Walking a Minibinder Across Pyridoxamine 5'-Phosphate Oxidase, One Edit at a Time

The target is pyridoxamine 5'-phosphate oxidase, an enzyme that helps make the active form of vitamin B6; the sequence used here may be one domain of it. The binder is a 94-residue minibinder. Structures and binding effects alike are computed estimates, and no experiment has tested them.

Target sequence: MDLVIDWRTIRKHFNKSFASNFYVSIASVDVNNNPTVTPIGSLFLNDNPTGFYFEKFPSKLPVHATTNKNICILGVNSNRLFWIKSLFKEKFDTPPAIKLYGVLGEKRKATQKEIERLNRRMKRTNALKGNAYLWKKMDYVRVITFTRVEKINLGKMTSNI

Starting binder sequence: NKALEEQKKILEELKSKNYNFEEMLEILKKQQEEFDPEHSFFYQLLYDQYMMAMYFKAMLEDDENDEEHKEEVKERQEDLIEATKIIIFFLENE

Predicted structure:
């Protein structure tokens, strides 16, 4: 899988994954070279191999990234019916999980279009009903530049994708 | 059985794009009530189908009309069709 050639397929994977799993896992490295993982529900991928997520609450991710900006994002399709279908066929038609490697960038004010993307996602995932105060007044984003991609390898079941 | 007939009706609605989401979601919610959410794998499958239907309904209500959105709508429809077929398979073999 190639970051640039397959970028549209990668974006489709994350769109599909957010339909069943309300967050991605972002791995980062702290000042002591220890790994840590942060769940992020507001990741968006642009038309090019860049992305962003919304930052409102104090979190360890930007603090950890002050000395090492390298991150890895794991997006998993958590839909049980997708997994059952794939096990019956003994074959995945689409990736069950994708890892995106990148560099954590600058914090900036969100554009109106970025805010609209968040609002549309929150509508679809029922997040506005259950947790509206978490997503209110999301004014700032953190930019990500992606550098490489890896599919999760499940042997013969993923050999055709 | 009644649940099997209801799921077959839902499958036909999804294929024909003649949706009645209010009725569909009510049916799926009632089917879930027959199972213990902590001890039934089948409850979890019905819950996933319900959430897929809710998500798909919200996508159709979005006034976005670009080609990427249309493609995503088609993909979520296909996902929900496949999910419904799997649930029908389990109901037929129960």
């Amino acid at each position: 899988m190639d970051l640039v050639i397959d970028w549209r397929t990668i974006r489709k994977h994350f769109n599909k994954s957010f339909a069943s799993n309300f967050y991605v896992s972002i791995a980062s490295v702290d000042v002591n070279n220890n790994p840590t993982v942060t769940p992020i529900g507001s990741l968006f991928l642009n038309d090019n191999p860049t992305g962003f997520y919304f930052e409102k609450f104090p979190s360890k991710l930007p603090v950890h990234a002050t000395t090492n900006k390298n991150i890895c994002i794991l997006g998993v399709n958590s839909n049980r019916l997708f997994w059952i279908k794939s096990l019956f066929k003994e074959k995945f038609d689409t990736p069950p999980a994708i890892k995106l490697y990148g560099v954590l960038g600058e914090k900036r004010k969100a554009t109106q279009k970025e805010i609209e993307r968040l609002n549309r996602r929150m509508k679809r995932t029922n997040a506005l009903k259950g947790n509206a105060y978490l997503w209110k007044k999301m004014d700032y984003v953190r930019v990500i530049t992606f550098t490489r991609v890896e599919k999760i390898n499940l042997g013969k079941m993923t050999s055709n994708i | 059985n009644k649940a099997l007939e209801e799921q077959k009706k839902i499958l036909e609605e999804l294929k024909s794009k003649n949706y009645n989401f209010e009725e569909m979601l009510e049916i799926l919610k009632k089917q879930q009530e027959e199972f213990d959410p902590e001890h039934s794998f089948f409850y979890q499958l019905l819950y996933d189908q319900y959430m897929m239907a809710m998500y798909f309904k919200a996508m159709l209500e979005d006034d976005e009309n670009d080609e990427e959105h249309k493609e995503e709508v088609k993909e979520r429809q296909e996902d929900l069709i496949e999910a419904t077929k799997i649930i029908i398979f389990f109901l037929e073999n129960e």

In the starting model, two binder helices and the loop between them lie on the target. On the first helix, Phe41 and Leu45 meet a greasy patch that includes the target's Leu81 and Ile84, Asp48 pairs with the target's Arg80, and Tyr55, Ala58 and Met59 cover the target's Arg124. In the loop, Asp62 and Glu64 face the target's Arg120. On the second helix, Glu68, Glu71, Glu72, Glu75 and Asp79 sit among the target's Arg8, Arg11, Lys12, Lys16 and Arg124, while Ile86, Ile87, Phe89 and Phe90 return to the greasy patch and the target's Phe88. Each step below edits the best design so far, called the running best.

The first step makes one edit, Met59 to Ser. Met59 sits on the first helix and packs against the target's Arg124. With this edit applied, binding is presumably reduced, and the running best stays as it was. Ser59 keeps no lasting contact with the target, and nearby packing by Asp62, Glu72 and Arg76 also goes. Serine is probably too small to cover the arginine as methionine does.

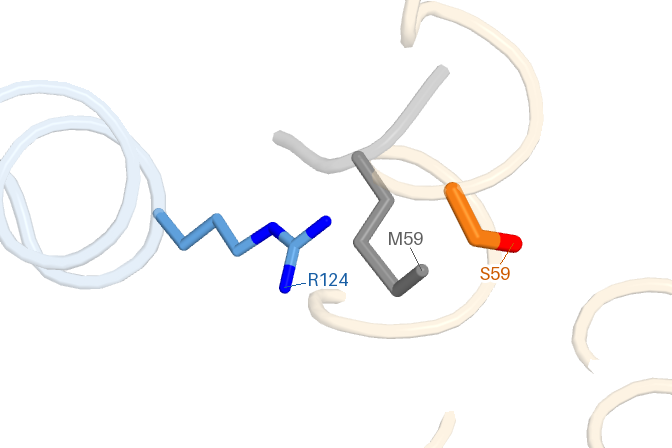
Met59 to Ser beside the target's Arg124, with the old side chain in gray, the new one in orange and the target in blue. The close-ups each come from a single predicted structure, whose polar contacts are dashed; the description keeps to bonds found in a majority of the models.

The next step combines Asp48 to Asn, Glu72 to Lys and Arg76 to Gln. Asp48 pairs with the target's Arg80, Glu72 pairs with Arg124 and packs on Asn15, and Arg76 lies along Lys16 despite their like charges. Computationally, the binder carrying these edits compares very unfavorably with the running best, which is kept. The model gives no trustworthy placement for the new side chains, so their contacts can't be read. Two acidic groups facing arginines are gone, a plausible cause, but the edits can't be separated.

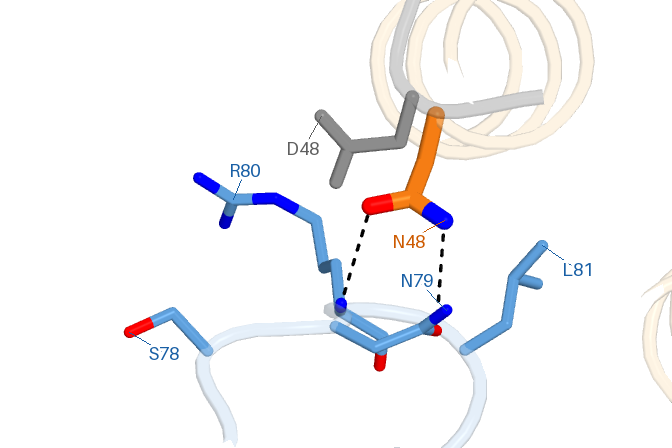
Asp48 to Asn near the target's Ser78, Asn79, Arg80 and Leu81.

Now a single edit, Ile86 to Val, on the second helix. Ile86 packs on the target's Leu81 and Lys85. The binder carrying it is predicted to outperform the running best, so Val86 is carried forward. Val86 touches the same two residues. The contact list therefore doesn't explain the gain; it shows only that a slightly smaller greasy side chain still serves here.

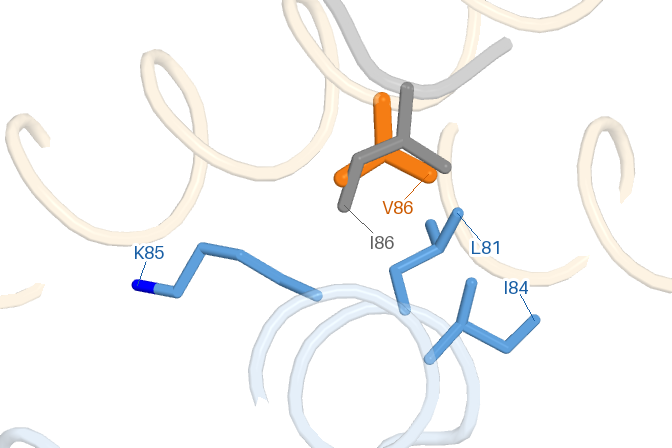
Ile86 to Val beside the target's Leu81, Ile84 and Lys85.

Gln44 to Glu and Ile87 to Thr come together. Gln44 only grazes the target's Arg80, while Ile87 packs on Leu81. With both edits applied, binding is presumably much reduced, and neither is kept. Glu44 does gain packing and a salt bridge with Arg80, but Thr87 loses its hold on the target, Leu45 no longer packs on Ile84, and Asp79 loses its salt bridge with Lys16. A smaller, more polar threonine probably suits the greasy patch poorly, though the pair isn't tested apart.

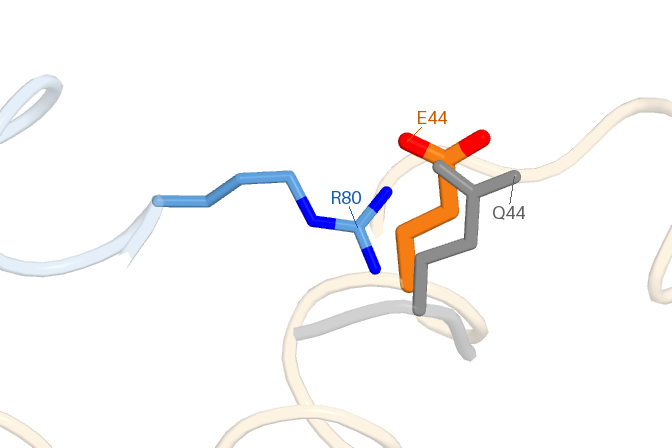
Gln44 to Glu beside the target's Arg80.

The following step pairs Gln49 to Met with Phe90 to Leu. Gln49 has only a light touch on the target's Leu81; Phe90 packs on Ile84 and Phe88. Computationally, this binder binds far less favorably than the running best, which is unchanged. Met49 packs on Leu81, but Leu90 makes no lasting contact and the whole binder shifts on the target. Ala58 and Met59 come off Arg124, and Asp62 loses its salt bridge there. The shift may account for the loss, but which edit causes it is unclear.

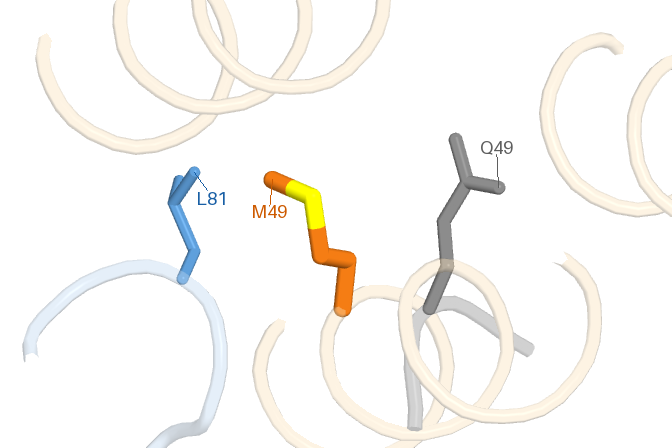
Gln49 to Met beside the target's Leu81.

Three edits follow: Asp48 to Glu, Met51 to Phe and Glu71 to Asp. Asp48 forms a salt bridge with the target's Arg80, Met51 has no lasting contact, and Glu71 pairs with Arg8 and Lys12. The binder carrying them is predicted to match the running best, which stays in place. Glu48 packs on Asn79 and Arg80 and hydrogen-bonds to the backbone of Arg80; Phe51 still finds no partner; Asp71 keeps Arg8 but loses Lys12. All the acidic groups remain acidic, which may be why little changes overall.

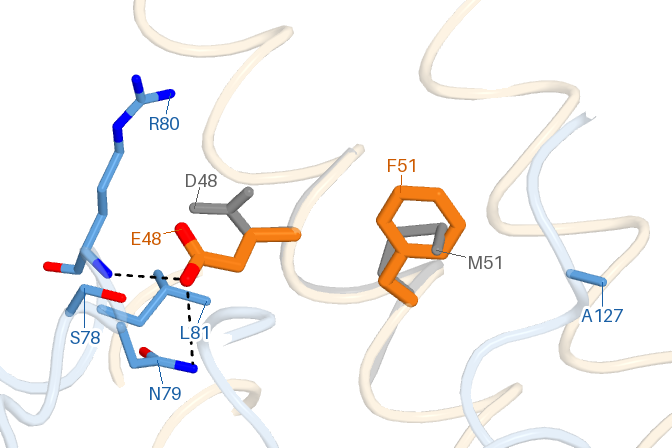
Asp48 to Glu and Met51 to Phe near the target's Ser78, Asn79, Arg80, Leu81 and Ala127.

Next come Glu75 to Arg and Asp79 to Asn, both on the second helix. Glu75 packs on and pairs with the target's Lys12, and Asp79 pairs with Lys16. With these edits applied, binding is presumably much reduced, and the running best stands. The new side chains have no reliable modeled placement. The likely trouble is charge: an arginine now faces a lysine-rich stretch, and a neutral asparagine can't form the salt bridge to Lys16.

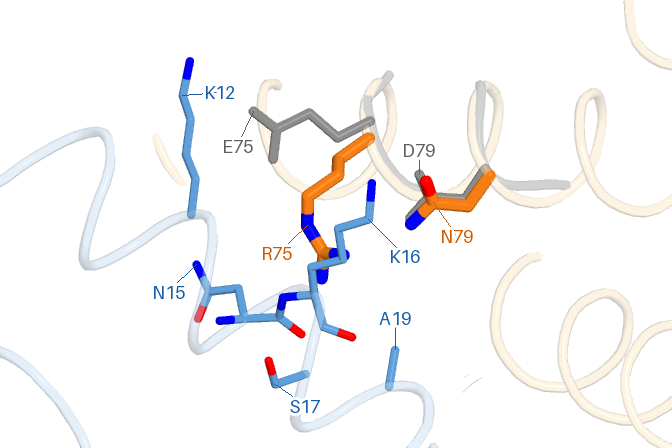
Glu75 to Arg and Asp79 to Asn, laid onto the earlier design's pose, near the target's Lys12, Asn15, Lys16, Ser17 and Ala19.

A lone edit takes Arg76 to Lys. Arg76 packs on the target's Lys16. Computationally, the edited binder fares far worse than the running best, and Arg76 stays. Lys76 merely brushes Ala19, and the neighboring Glu71 loses its salt bridge with Lys12. Both side chains are positive, so charge alone can't explain the drop; arginine's larger end group probably offers more surface for packing.

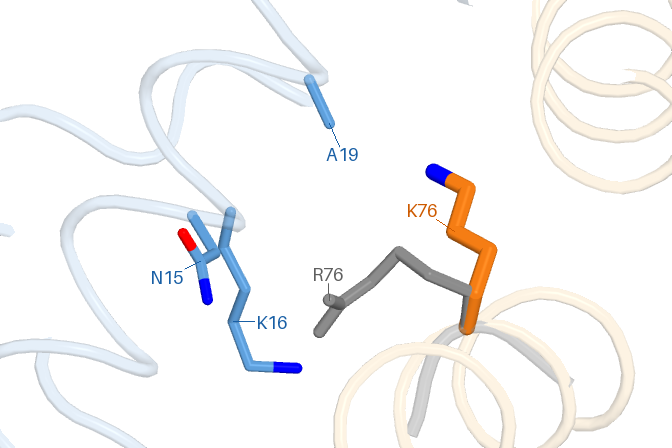
Arg76 to Lys near the target's Asn15, Lys16 and Ala19.

Glu75 to Asp and Glu82 to Asp shorten two acidic side chains at once. Glu75 packs on and pairs with the target's Lys12; Glu82 pairs with Lys85. This binder is predicted to outperform the running best, and both edits are carried forward. Asp75 now barely reaches Lys12, while Asp82 keeps its salt bridge and adds packing on Lys85. The gain at Lys85 may outweigh the loss at Lys12, but the contacts don't settle it.

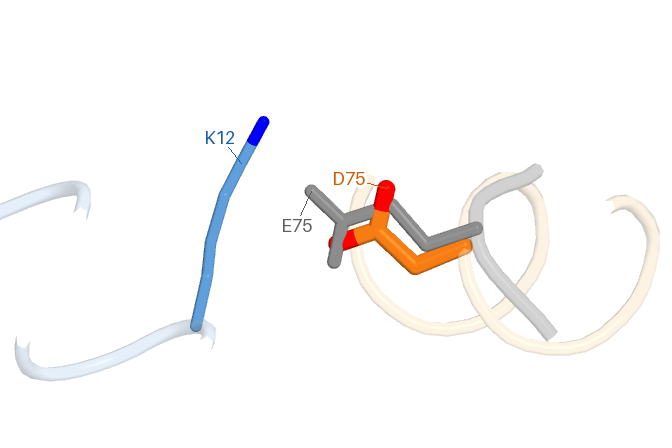
Glu75 to Asp beside the target's Lys12.

Tyr55 to Gln, Asp79 to Glu and Val86 to Met are made together. Tyr55 packs on the target's Ala19, Arg124 and Thr125, Asp79 pairs with Lys16, and Val86 packs on Leu81 and Lys85. With all three applied, binding is presumably much reduced, and none is kept. No dependable placement emerges for the new residues. Losing tyrosine's broad aromatic ring is one possible cause; the step can't single it out.

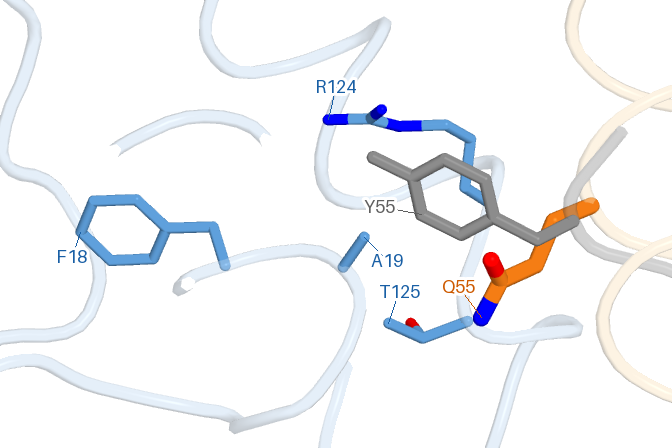
Tyr55 to Gln near the target's Phe18, Ala19, Arg124 and Thr125.

Met54 to Leu is tried by itself. Met54 has no lasting contact with the target. Computationally, the result binds comparably to the running best, which is retained. Leu54 barely reaches the target's Asn126. One greasy residue replaces another at the interface's margin, so a small effect is unsurprising.

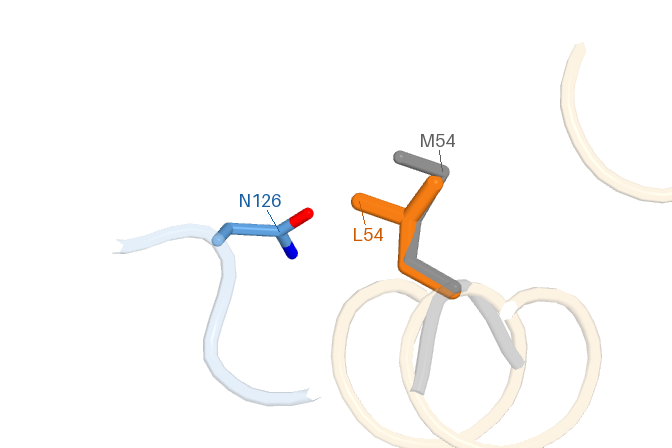
Met54 to Leu near the target's Asn126.

Another trio is Asp48 to Trp, Gln49 to Trp and Ala58 to Lys. Asp48 packs on and pairs with the target's Arg80, Gln49 grazes Leu81, and Ala58 packs on Arg124. The binder carrying them is predicted to underperform the running best, which remains. Trp48 spreads over Arg80, Leu81 and Ile84 but gives up the salt bridge; Trp49 still only grazes Leu81; Lys58 still packs on Arg124, like charge against like. Leu45, Asp82 and Ile87 each lose packing. Bulk may be displacing these neighbors, though the share of each edit is unknown.

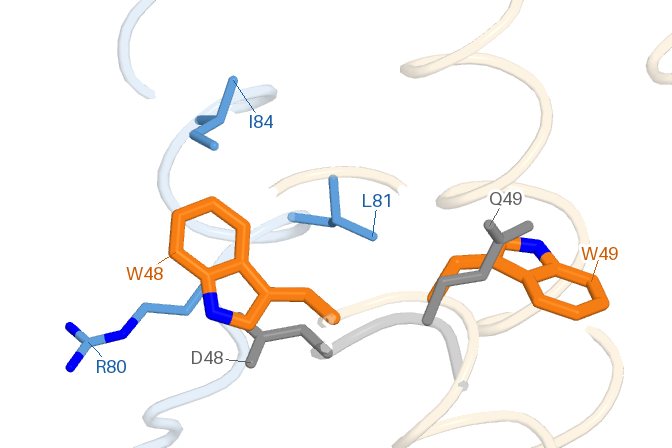
Asp48 to Trp and Gln49 to Trp near the target's Arg80, Leu81 and Ile84.

Gln77 to Arg, Ala83 to Gly and Phe89 to Arg share the next step. Gln77 touches nothing lasting, Ala83 packs on the target's Leu81, and Phe89 packs on Phe88. With these edits applied, binding is presumably enhanced, and all three are carried forward. Arg77 remains free of the target, Gly83 barely meets Leu81, and Arg89 still packs on Phe88, as a long arginine can against an aromatic ring. Elsewhere, Asp48 gains a hydrogen bond to the backbone of Arg80, Gln49 packs on Leu81 and Met52 on Ala19, while Leu45 leaves Ile84. The credit can't be divided.

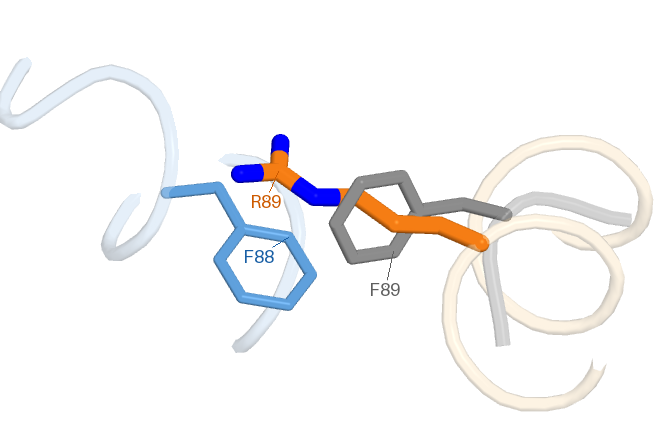
Phe89 to Arg beside the target's Phe88.

Phe41 to Tyr is a single edit on the first helix, where Phe41 packs on the target's Ile84. Computationally, the edited binder performs comparably to the running best, and Phe41 is retained. Tyr41 keeps Ile84 and adds packing on Arg80. The aromatic ring common to both probably does most of the work.

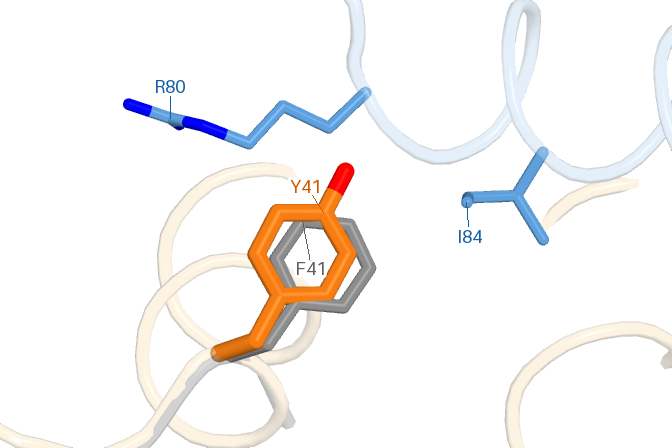
Phe41 to Tyr near the target's Arg80 and Ile84.

Asp62 to Glu, Glu64 to Val and Phe90 to Leu are combined. Asp62 packs on the target's Arg120 and pairs with Arg124, Glu64 pairs with Arg120, and Phe90 packs on Ile84 and Phe88. This binder is predicted to match the running best, which is unchanged. Glu62 keeps its salt bridge and packs on both arginines, Val64 swaps its salt bridge for packing on Arg120, and Leu90 holds only Phe88. Glu62's retained charge may help offset the losses.

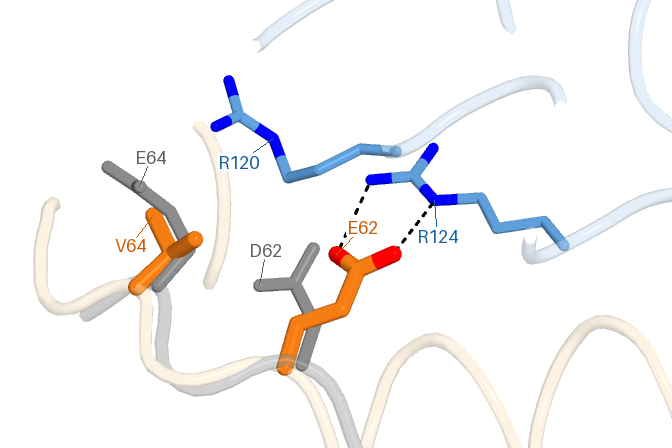
Asp62 to Glu and Glu64 to Val near the target's Arg120 and Arg124.

Asp75 to Glu, Arg76 to Gln and Asp82 to Glu are applied together. Asp75 barely touches the target's Lys12, Arg76 packs on Lys16, and Asp82 packs on and pairs with Lys85. With these edits in place, binding is presumably much reduced, and the running best is kept. Glu75 regains packing and a salt bridge with Lys12, but Gln76 only skims Ala19 and Glu82 loses its salt bridge. Glu71 also loses its pairing with Arg8. Gln76's lost packing is a likely contributor, though not an isolated one.

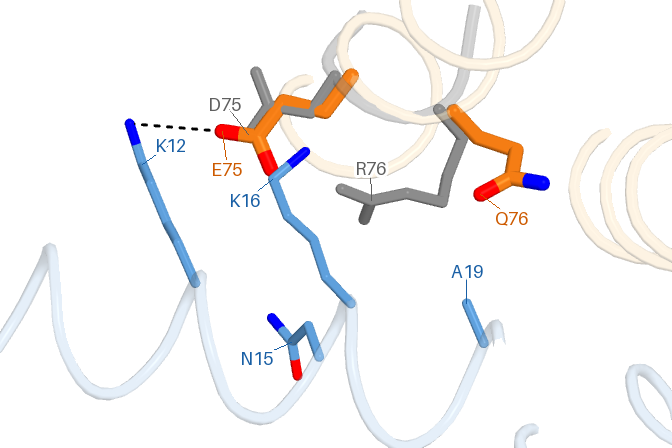
Asp75 to Glu and Arg76 to Gln near the target's Lys12, Asn15, Lys16 and Ala19.

The overall best is therefore the design from the step that brought in Arg77, Gly83 and Arg89, which also carries Asp75, Asp82 and Val86. It is predicted to bind far better than the starting design, and its interface is modeled with confidence.

Final binder sequence: NKALEEQKKILEELKSKNYNFEEMLEILKKQQEEFDPEHSFFYQLLYDQYMMAMYFKAMLEDDENDEEHKEEVKDRREDLIDGTKVIIRFLENE

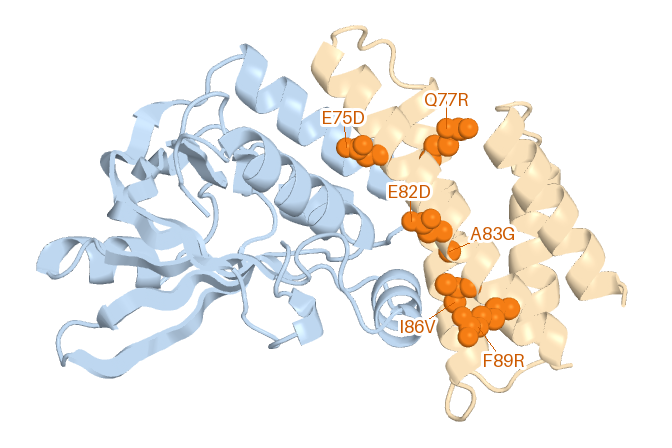
The whole final complex, with the target in pale blue, the binder in pale orange and the side chains that differ from the start as orange spheres.

What does this target want from a binder? The predictions favor acidic side chains opposite its many arginines and lysines. Position 48 does best with an acid facing Arg80: aspartate and glutamate hold up, while asparagine and tryptophan appear only in weaker combinations. Acids at 71, 72 and 79 answer Arg8, Lys12, Arg124 and Lys16, and aspartate at 82 answers Lys85. At 75 the shorter aspartate appears in the better designs, always alongside other edits. In the loop, the acid at 64 seems less essential.

The greasy patch around Leu81, Ile84 and Phe88 favors an aromatic residue at 41, valine at 86 and probably isoleucine at 87. Position 90 is uncertain, since leucine there appears in both a poor and a neutral combination, and arginine is tolerated at 89. Over Arg124, methionine at 59 is clearly preferred to serine, and Tyr55 is probably worth keeping. Arginine at 76 is the firmest lesson on the second helix, because lysine alone costs a great deal. What the predictions warn against is adding positive charge beside the target's basic residues without packing to pay for it, shrinking side chains that cover Arg124, and judging an edit by one new salt bridge while its neighbors lose their grip.